Side-chain swaps in a minibinder against fuculose 1-phosphate aldolase

The target is fuculose 1-phosphate aldolase (FucA) from Methanobacteriales: MEKEIVKSVVEMSAYVFERGLVSGKAGNVSARFKTDHGDIVAITPTLKSLADLEDKDIILVDSEGNNLTKGKPSSELGMHLAIYREKPDVYGIVHTHSPYATGFAFSNKRIKRLEGFGQIKSEYIKDIDYYKPGSEELAKNAAEALKEEDVIVLRNHGVIATGSTVKEAATLVEFVEESAKTQFVTLVLNSLDEK

The starting design is a minibinder of 80 residues: GDEGFNPAQRRIRRKLARVFDASYYFYKLLGDGDPEESLREIAAQHVETMIENGASAEEARRIVGSALAEVLAEVRRRAQ

Co-folded model of the target and the binder:
């Protein structure tokens, strides 16, 4: 179980990189699992590409953020922990800076929530204001926004998605990116007709 | 033990003992090297973190060393 969860974080990190959802050393992926030592979070390390991870690179932390393994976790660990505390049914989190969704995040436009992941309850993917990456303010506001959402846009930053598994979270960020790409192409093509 | 620590230091020491016990379990489970040596490395990392957060080097090493010694003794006893 524990080994398989660590492997899933490595596998989904490589998948997310391979699908072009992150580049360089950007992005972070985590999974949560229950043990006799309490809830444990397996998270990607800081300053390493998601493409190049091995099982030994994954950082284990307890629910209070105490590091259980050698290495330094992602600088966004606080945001992941805040979300896990707020949402007891979330067991996977994926944060990306994918080009099209992030392009919307930096613009004055929002990503429409397209049919494809259950019922559409709102017209747009929920977004939150900019907060400094790695800050307690980002962690608090992201966790609050995700109370009734499975994915949100972080304005001027990127996207973060949750799931009952890390694979579900990874699939969701990929769906959001593809939706953003489709919507961007549509907006551009329509703007050409308006001349 | 807790001998020679004030109440705040004892709280940190007891927390670290729990953390190191969990660390040993996971290093043993993951099978990456000698779990006792890995535990010593993680303890050194915690010393550095405590110093970065304002503890003196002497205080950090004393608290961490005490928690580490307790956990190493306990894991060895359980293996008998």

The site centres on a target loop running from Asp62 to Gly71, which offers the hydrophobic side chain of Leu68, the positive charge of Lys70 and backbone groups available for hydrogen bonding. Nearby on the target lie the strand residues Ile40 and Leu60, a loop bearing Thr35 and His37, and a helix bearing Glu2, Lys3 and Val6. The binder meets this surface with its first and second helices.

All structures and outcomes here are computed predictions, untested by experiment. Each mutant is made from the best design so far, called the incumbent, and compared with it.

Mutant 1. Asp32 to Glu, in a binder loop, together with Ile42 to Asp, in the second helix, is predicted to be severely damaging. Asp32 only grazes target Lys56, and Glu32 finds no lasting partner. Ile42 rests against target Leu68 and Thr69, whereas Asp42 trades that packing for a salt bridge to Lys70. The lost hydrophobic contact is a plausible cause, although the pair cannot separate the effects of its swaps.

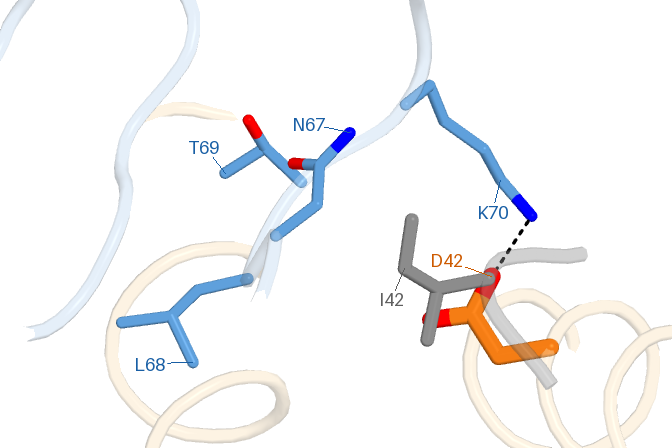
Ile42 to Asp beside target Leu68, Thr69 and Lys70, with the old side chain gray, the new one orange and target residues blue. These views use one predicted model apiece and draw its polar contacts as dashes; the description keeps to bonds found in a majority of the models.

Mutant 2. Lys15 to Arg, in the first helix, is predicted to be tolerated, with no clear change. Lysine lies against target Asn66, and arginine keeps that contact while adding a hydrogen bond to it. Binder Asp21 also gains a hydrogen bond to target His37. Such bonds may be worth little where water competes for them. The starting design remains the incumbent.

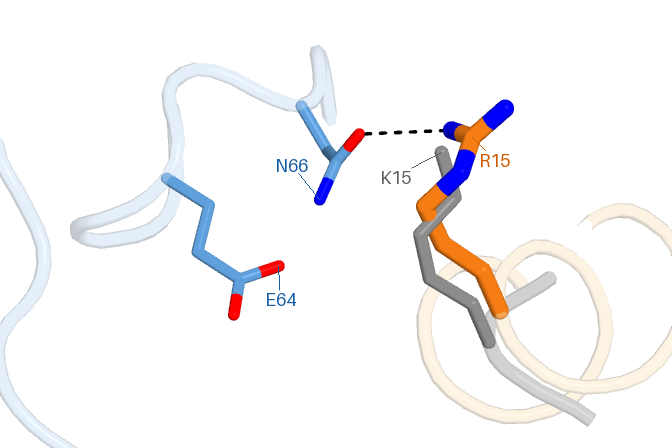
Lys15 to Arg, with target Glu64 and Asn66.

Mutant 3. Phe26 to Thr and Leu30 to Lys, both in the first helix, are together predicted to be highly damaging. The phenylalanine ring reaches target Phe33, Thr35, Ile40, Leu60 and Leu68, while Leu30 meets target Lys3. Their replacements merely skim the surface, and binder Val19 and Ala22 lose hold of target Leu68. Polar groups probably cover this largely hydrophobic patch poorly, but neither swap can be blamed alone.

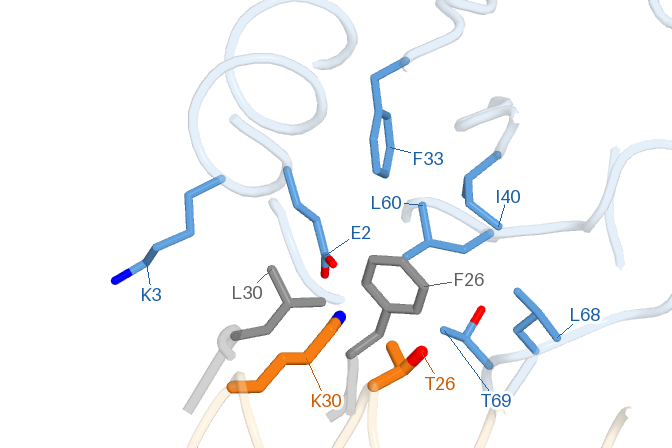
Phe26 to Thr and Leu30 to Lys, with target Lys3, Phe33, Ile40, Leu60 and Leu68.

Mutant 4. For Tyr25 to Gly, in the first helix, the predicted effect is damaging. The tyrosine leans on target His37, and glycine has no side chain to replace it. Contacts from binder Ala22 to target Leu68 and from binder Phe26 to target Phe33 also disappear, while binder Lys15 shifts to a salt bridge with target Glu64. Besides removing the ring, glycine may loosen the helix.

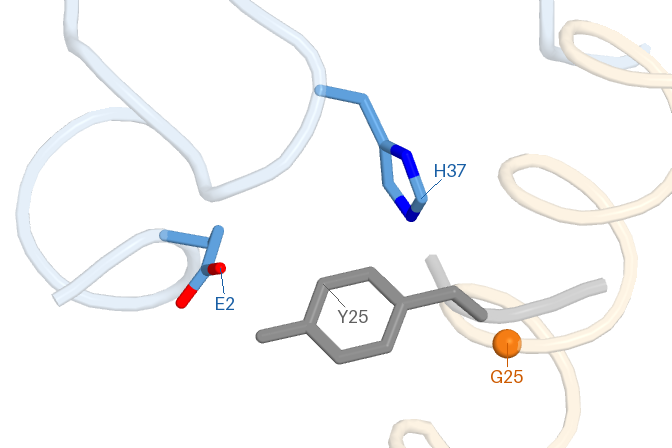
Tyr25 to Gly, with target Glu2 and His37.

Mutant 5. Phe26 to Val is predicted to be advantageous. Of the ring's partners on the target, valine retains only Leu60. Elsewhere, binder Asp21 gains a hydrogen bond to target His37, binder Tyr25 reaches target Thr35, and the backbone of binder Leu30 bonds to target Lys3. Some contacts are lost, including the salt bridge from binder Glu41 to target Lys70. A smaller side chain that is still hydrophobic may let the helix settle more comfortably. This mutant becomes the incumbent.

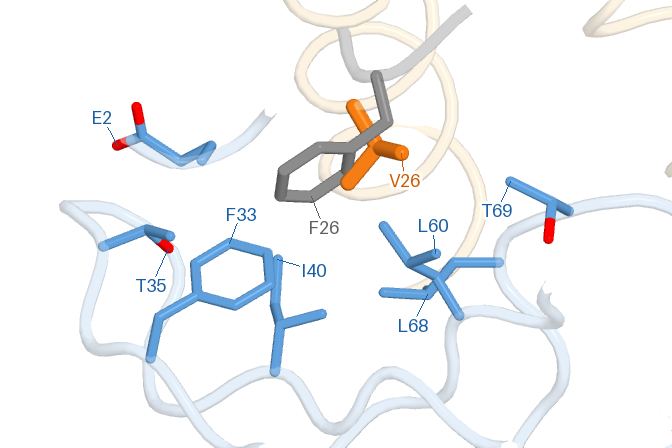
Phe26 to Val, with target Phe33, Thr35, Ile40, Leu60 and Leu68.

Mutant 6. Thr49 to Glu, in the second helix, is predicted to be neutral. Neither residue holds a contact with the target, which probably explains why the added charge matters so little. Binder Gln45 slips away from target Lys70 at no evident cost. The swap is not kept.

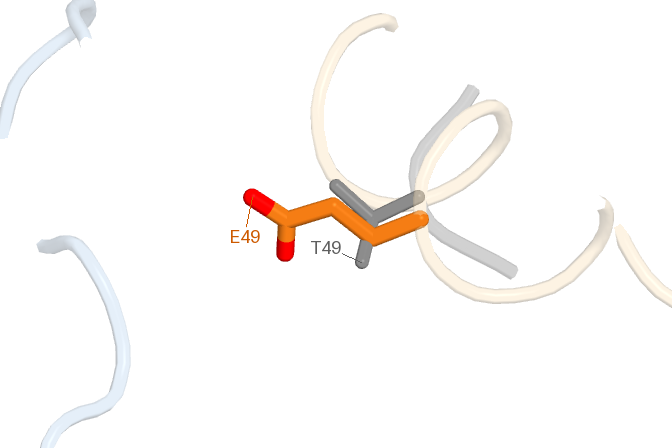
Thr49 to Glu, with no target residue near enough to be drawn.

Mutant 7. Asp21 to Ser, in the first helix, is tolerated in the prediction, without gain. Aspartate forms a hydrogen bond to target His37, which the shorter serine only brushes. That bond therefore seems dispensable, and is unlikely by itself to explain the benefit of Val26. The incumbent keeps Asp21.

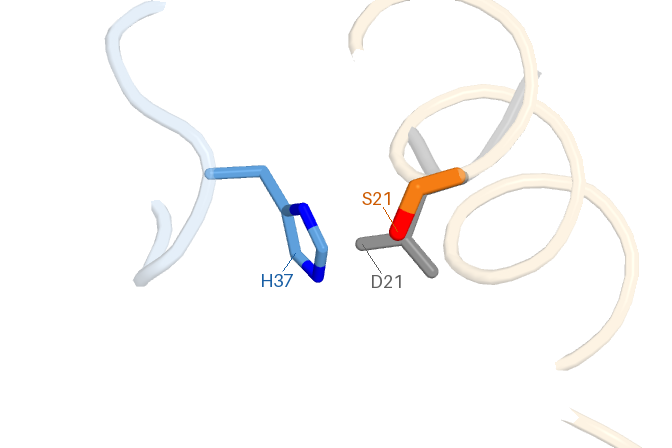
Asp21 to Ser, with target His37.

Mutant 8. Tyr25 to Ile is predicted to be damaging. Tyrosine spans target Thr35 and His37, but isoleucine reaches only His37, and binder Asp21 and Ala22 both lose their contacts with that histidine. Taken with the glycine mutant, this suggests that hydrophobic character is not enough here, and that a broad, flat ring suits the target loop better.

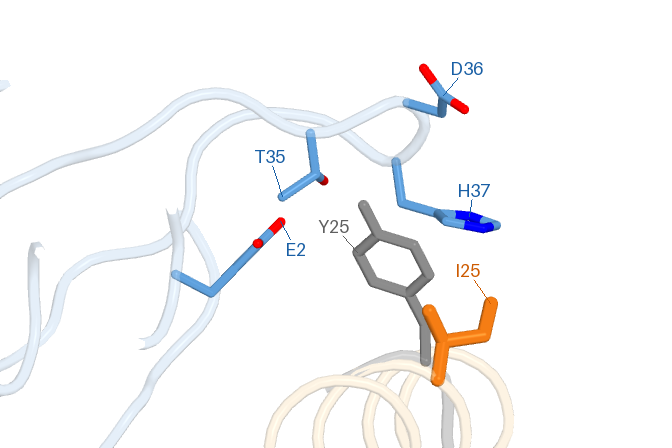
Tyr25 to Ile, with target Thr35, Asp36 and His37.

Mutant 9. With Ile42 to Glu, the predicted damage is severe. In the incumbent, isoleucine sits against target Thr69 and Lys70. The mutant cannot be placed reliably on the target, so its contacts are unknown. This single swap supports what the first mutant suggests: position 42 seems to need a nonpolar side chain, even with a target lysine close by.

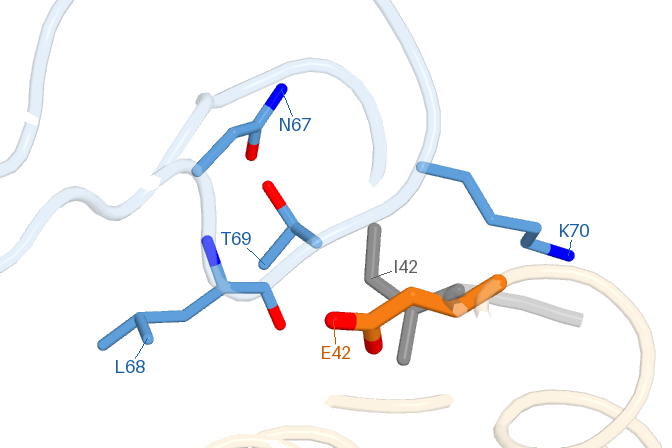
Ile42 to Glu, with target Leu68, Thr69 and Lys70.

Mutant 10. Lys15 to Arg, now in the presence of Val26, is again predicted to be tolerated. Here lysine makes only glancing contact with target Glu64 and Asn66, and arginine once more forms a hydrogen bond to Asn66. The bond brings no clear advantage in either background, and Lys15 stays.

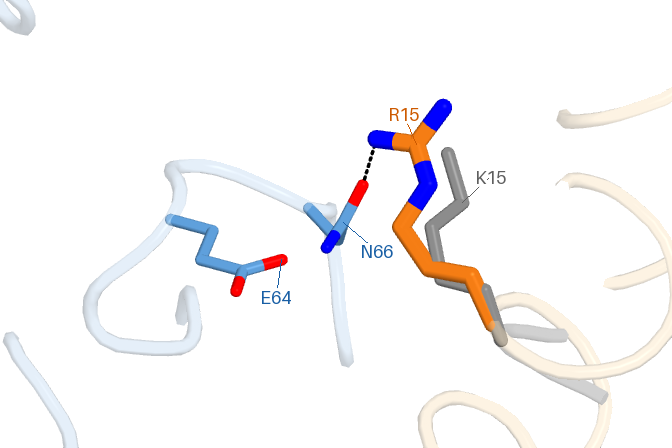
Lys15 to Arg, beside target Glu64 and Asn66.

Mutant 11. Gln45 to Tyr, in the second helix, makes little predicted difference. Both residues touch target Lys70 and form a hydrogen bond to the backbone of Gly71, and the ring adds packing against Asn67 and Gly71. However, binder Ala22 parts from target His37, and binder Tyr27 loses its bond to the backbone of target Lys70. The gains and losses may cancel. Gln45 is retained.

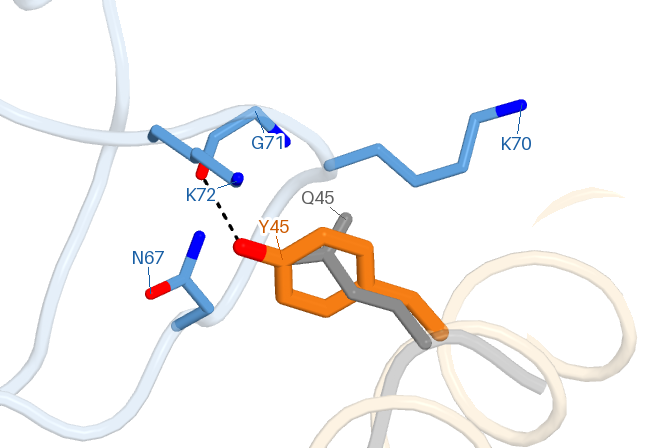
Gln45 to Tyr, with target Asn67, Lys70 and Gly71.

Mutant 12. Ser23 to Met, in the first helix, is predicted to be severely damaging. Serine tucks against target Leu68 and forms a hydrogen bond to its backbone. With methionine, no trustworthy arrangement of the complex emerges. The likely reason is that the longer side chain lacks the hydroxyl and cannot fit where the two proteins approach so closely.

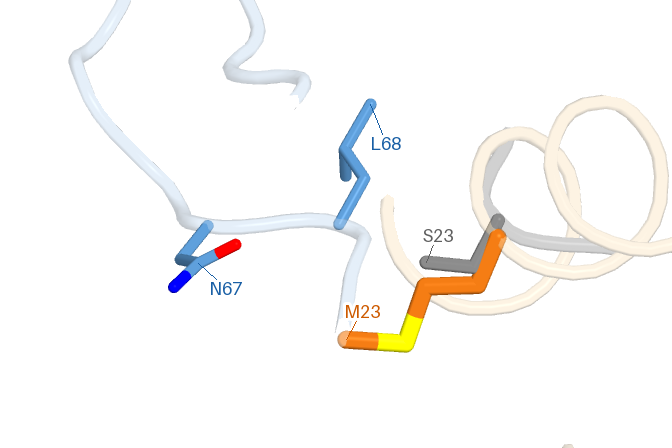
Ser23 to Met, with target Asn67 and Leu68.

Mutant 13. Ala22 to Asn, in the first helix, is predicted to be tolerated. Asparagine lies against target His37 and Leu68 just as alanine does. There appears to be room for a somewhat larger, polar side chain, but it adds no new interaction, and Ala22 stays.

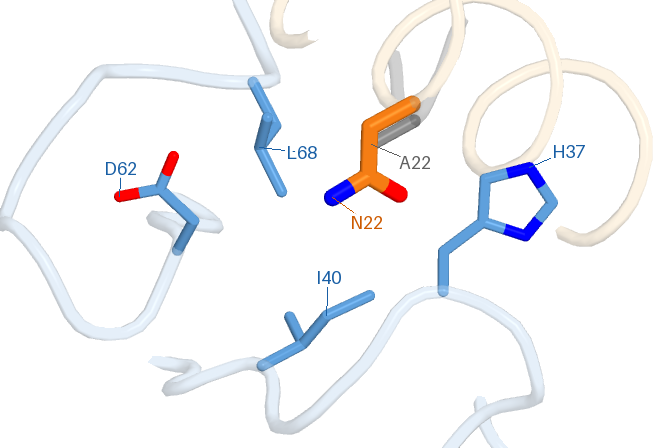
Ala22 to Asn, with target His37, Ile40, Asp62 and Leu68.

Mutant 14. For Val19 to Glu, in the first helix, the predicted effect is highly damaging. Both side chains touch target Asn66, so the contact changes lie elsewhere. Binder His46 loses its hydrogen bond to the backbone of target Asn67, and binder Ala22 leaves target His37, although binder Asp32 gains a salt bridge to target Lys3. A carboxylate near target Asp62 and Leu68 may suffer both repulsion and partial burial, disturbing the fit.

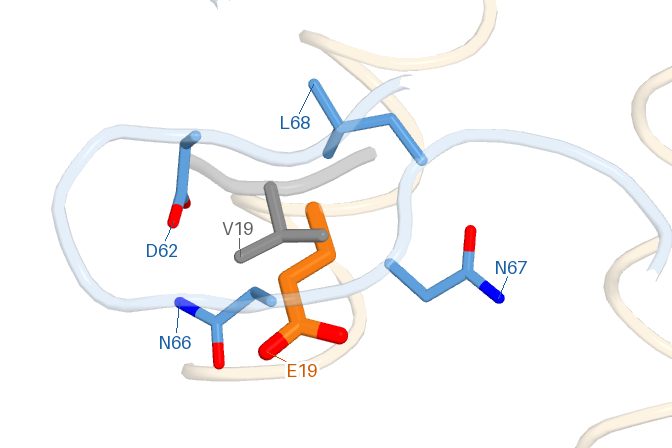
Val19 to Glu, with target Asp62, Asn66, Asn67 and Leu68.

Mutant 15. Tyr27 to Phe, in the first helix, is predicted to be damaging. The ring still rests on target Thr69, but removing the hydroxyl removes the hydrogen bond to the backbone of target Lys70. So small a change points to that bond as useful. Its loss is tolerated in mutant 11, perhaps because Tyr45 supplies extra packing there.

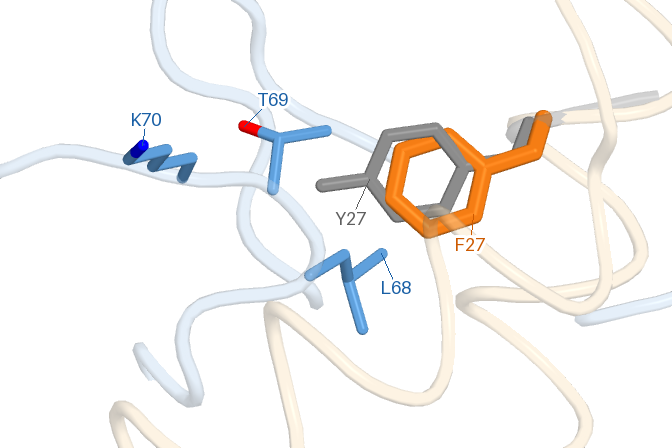
Tyr27 to Phe, with target Leu68, Thr69 and Lys70.

Mutant 16. Ala17 to Val and Leu29 to Gly, both in the first helix, are jointly predicted to be advantageous. Position 17 has no persistent target contact before or after. Leu29 presses against target Glu2, whereas glycine only grazes Glu2 and Lys3, and binder Leu30 now settles against both. Removing the leucine may make room for its neighbour, but a contribution from Val17 cannot be excluded. Both swaps pass into the incumbent.

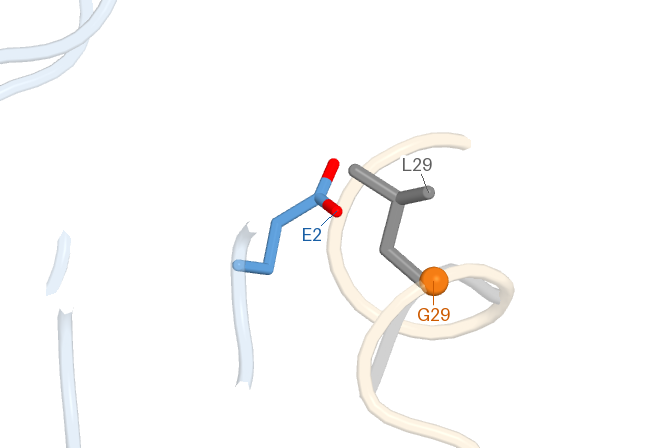
Leu29 to Gly, with target Glu2.

Mutant 17. Ile42 to Val has an advantageous predicted effect. Valine keeps isoleucine's contacts with target Thr69 and Lys70 and also meets Leu68. It is smaller by one carbon, yet remains branched and nonpolar, unlike the acidic replacements. This probably lets the second helix fit more snugly against the target loop. The swap is kept.

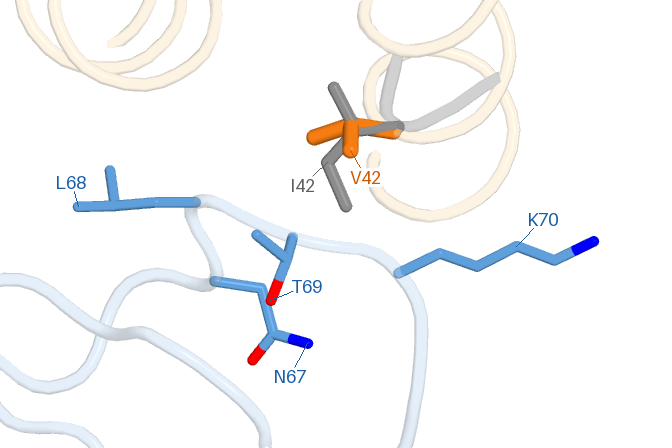
Ile42 to Val, with target Leu68, Thr69 and Lys70.

The best design overall is mutant 17, which combines Ala17 to Val, Phe26 to Val, Leu29 to Gly and Ile42 to Val, and is predicted to be far better than the start. Its sequence is: GDEGFNPAQRRIRRKLVRVFDASYYVYKGLGDGDPEESLREVAAQHVETMIENGASAEEARRIVGSALAEVLAEVRRRAQ

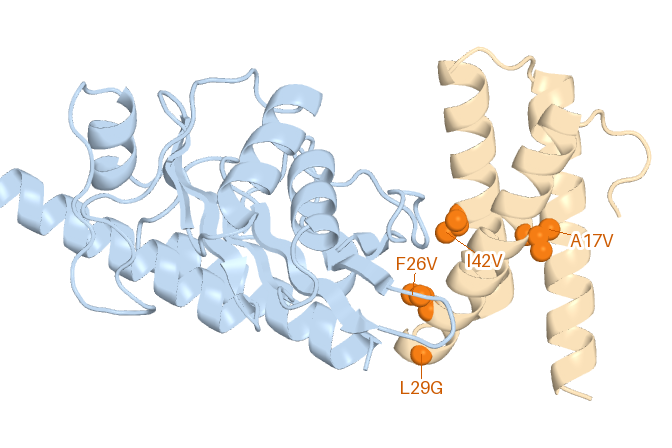
The whole final complex, with the target pale blue, the binder pale orange and the side chains that differ from the start as orange spheres.

The predictions favor a binder that grips the target loop from Asn66 to Gly71 through hydrogen bonds to its backbone, supported by compact nonpolar packing. Binder Ser23, Tyr27, Gln45 and His46 bond to the backbone of target Leu68, Lys70, Gly71 and Asn67, respectively. Position 23 appears to need a small hydrogen-bonding side chain and position 27 the tyrosine hydroxyl, while position 45 accepts glutamine or tyrosine. Among the residues tried, valine does best at binder positions 19, 26 and 42. Beyond the loop, the predictions favor an aromatic ring at position 25 against target His37, and Leu30 against target Glu2 and Lys3, as seen with the pair Val17 and Gly29.

The changes to avoid, on the same predicted evidence, are negative charge at binder position 19 or 42, a long side chain at 23, loss of the ring at 25, and polar residues at 26 and 30 together. Positions 15, 21, 22 and 49 tolerate the swaps tried but gain nothing from them. Against this target, a close fit seems to matter more for predicted binding than larger side chains or additional polar contacts at the margins.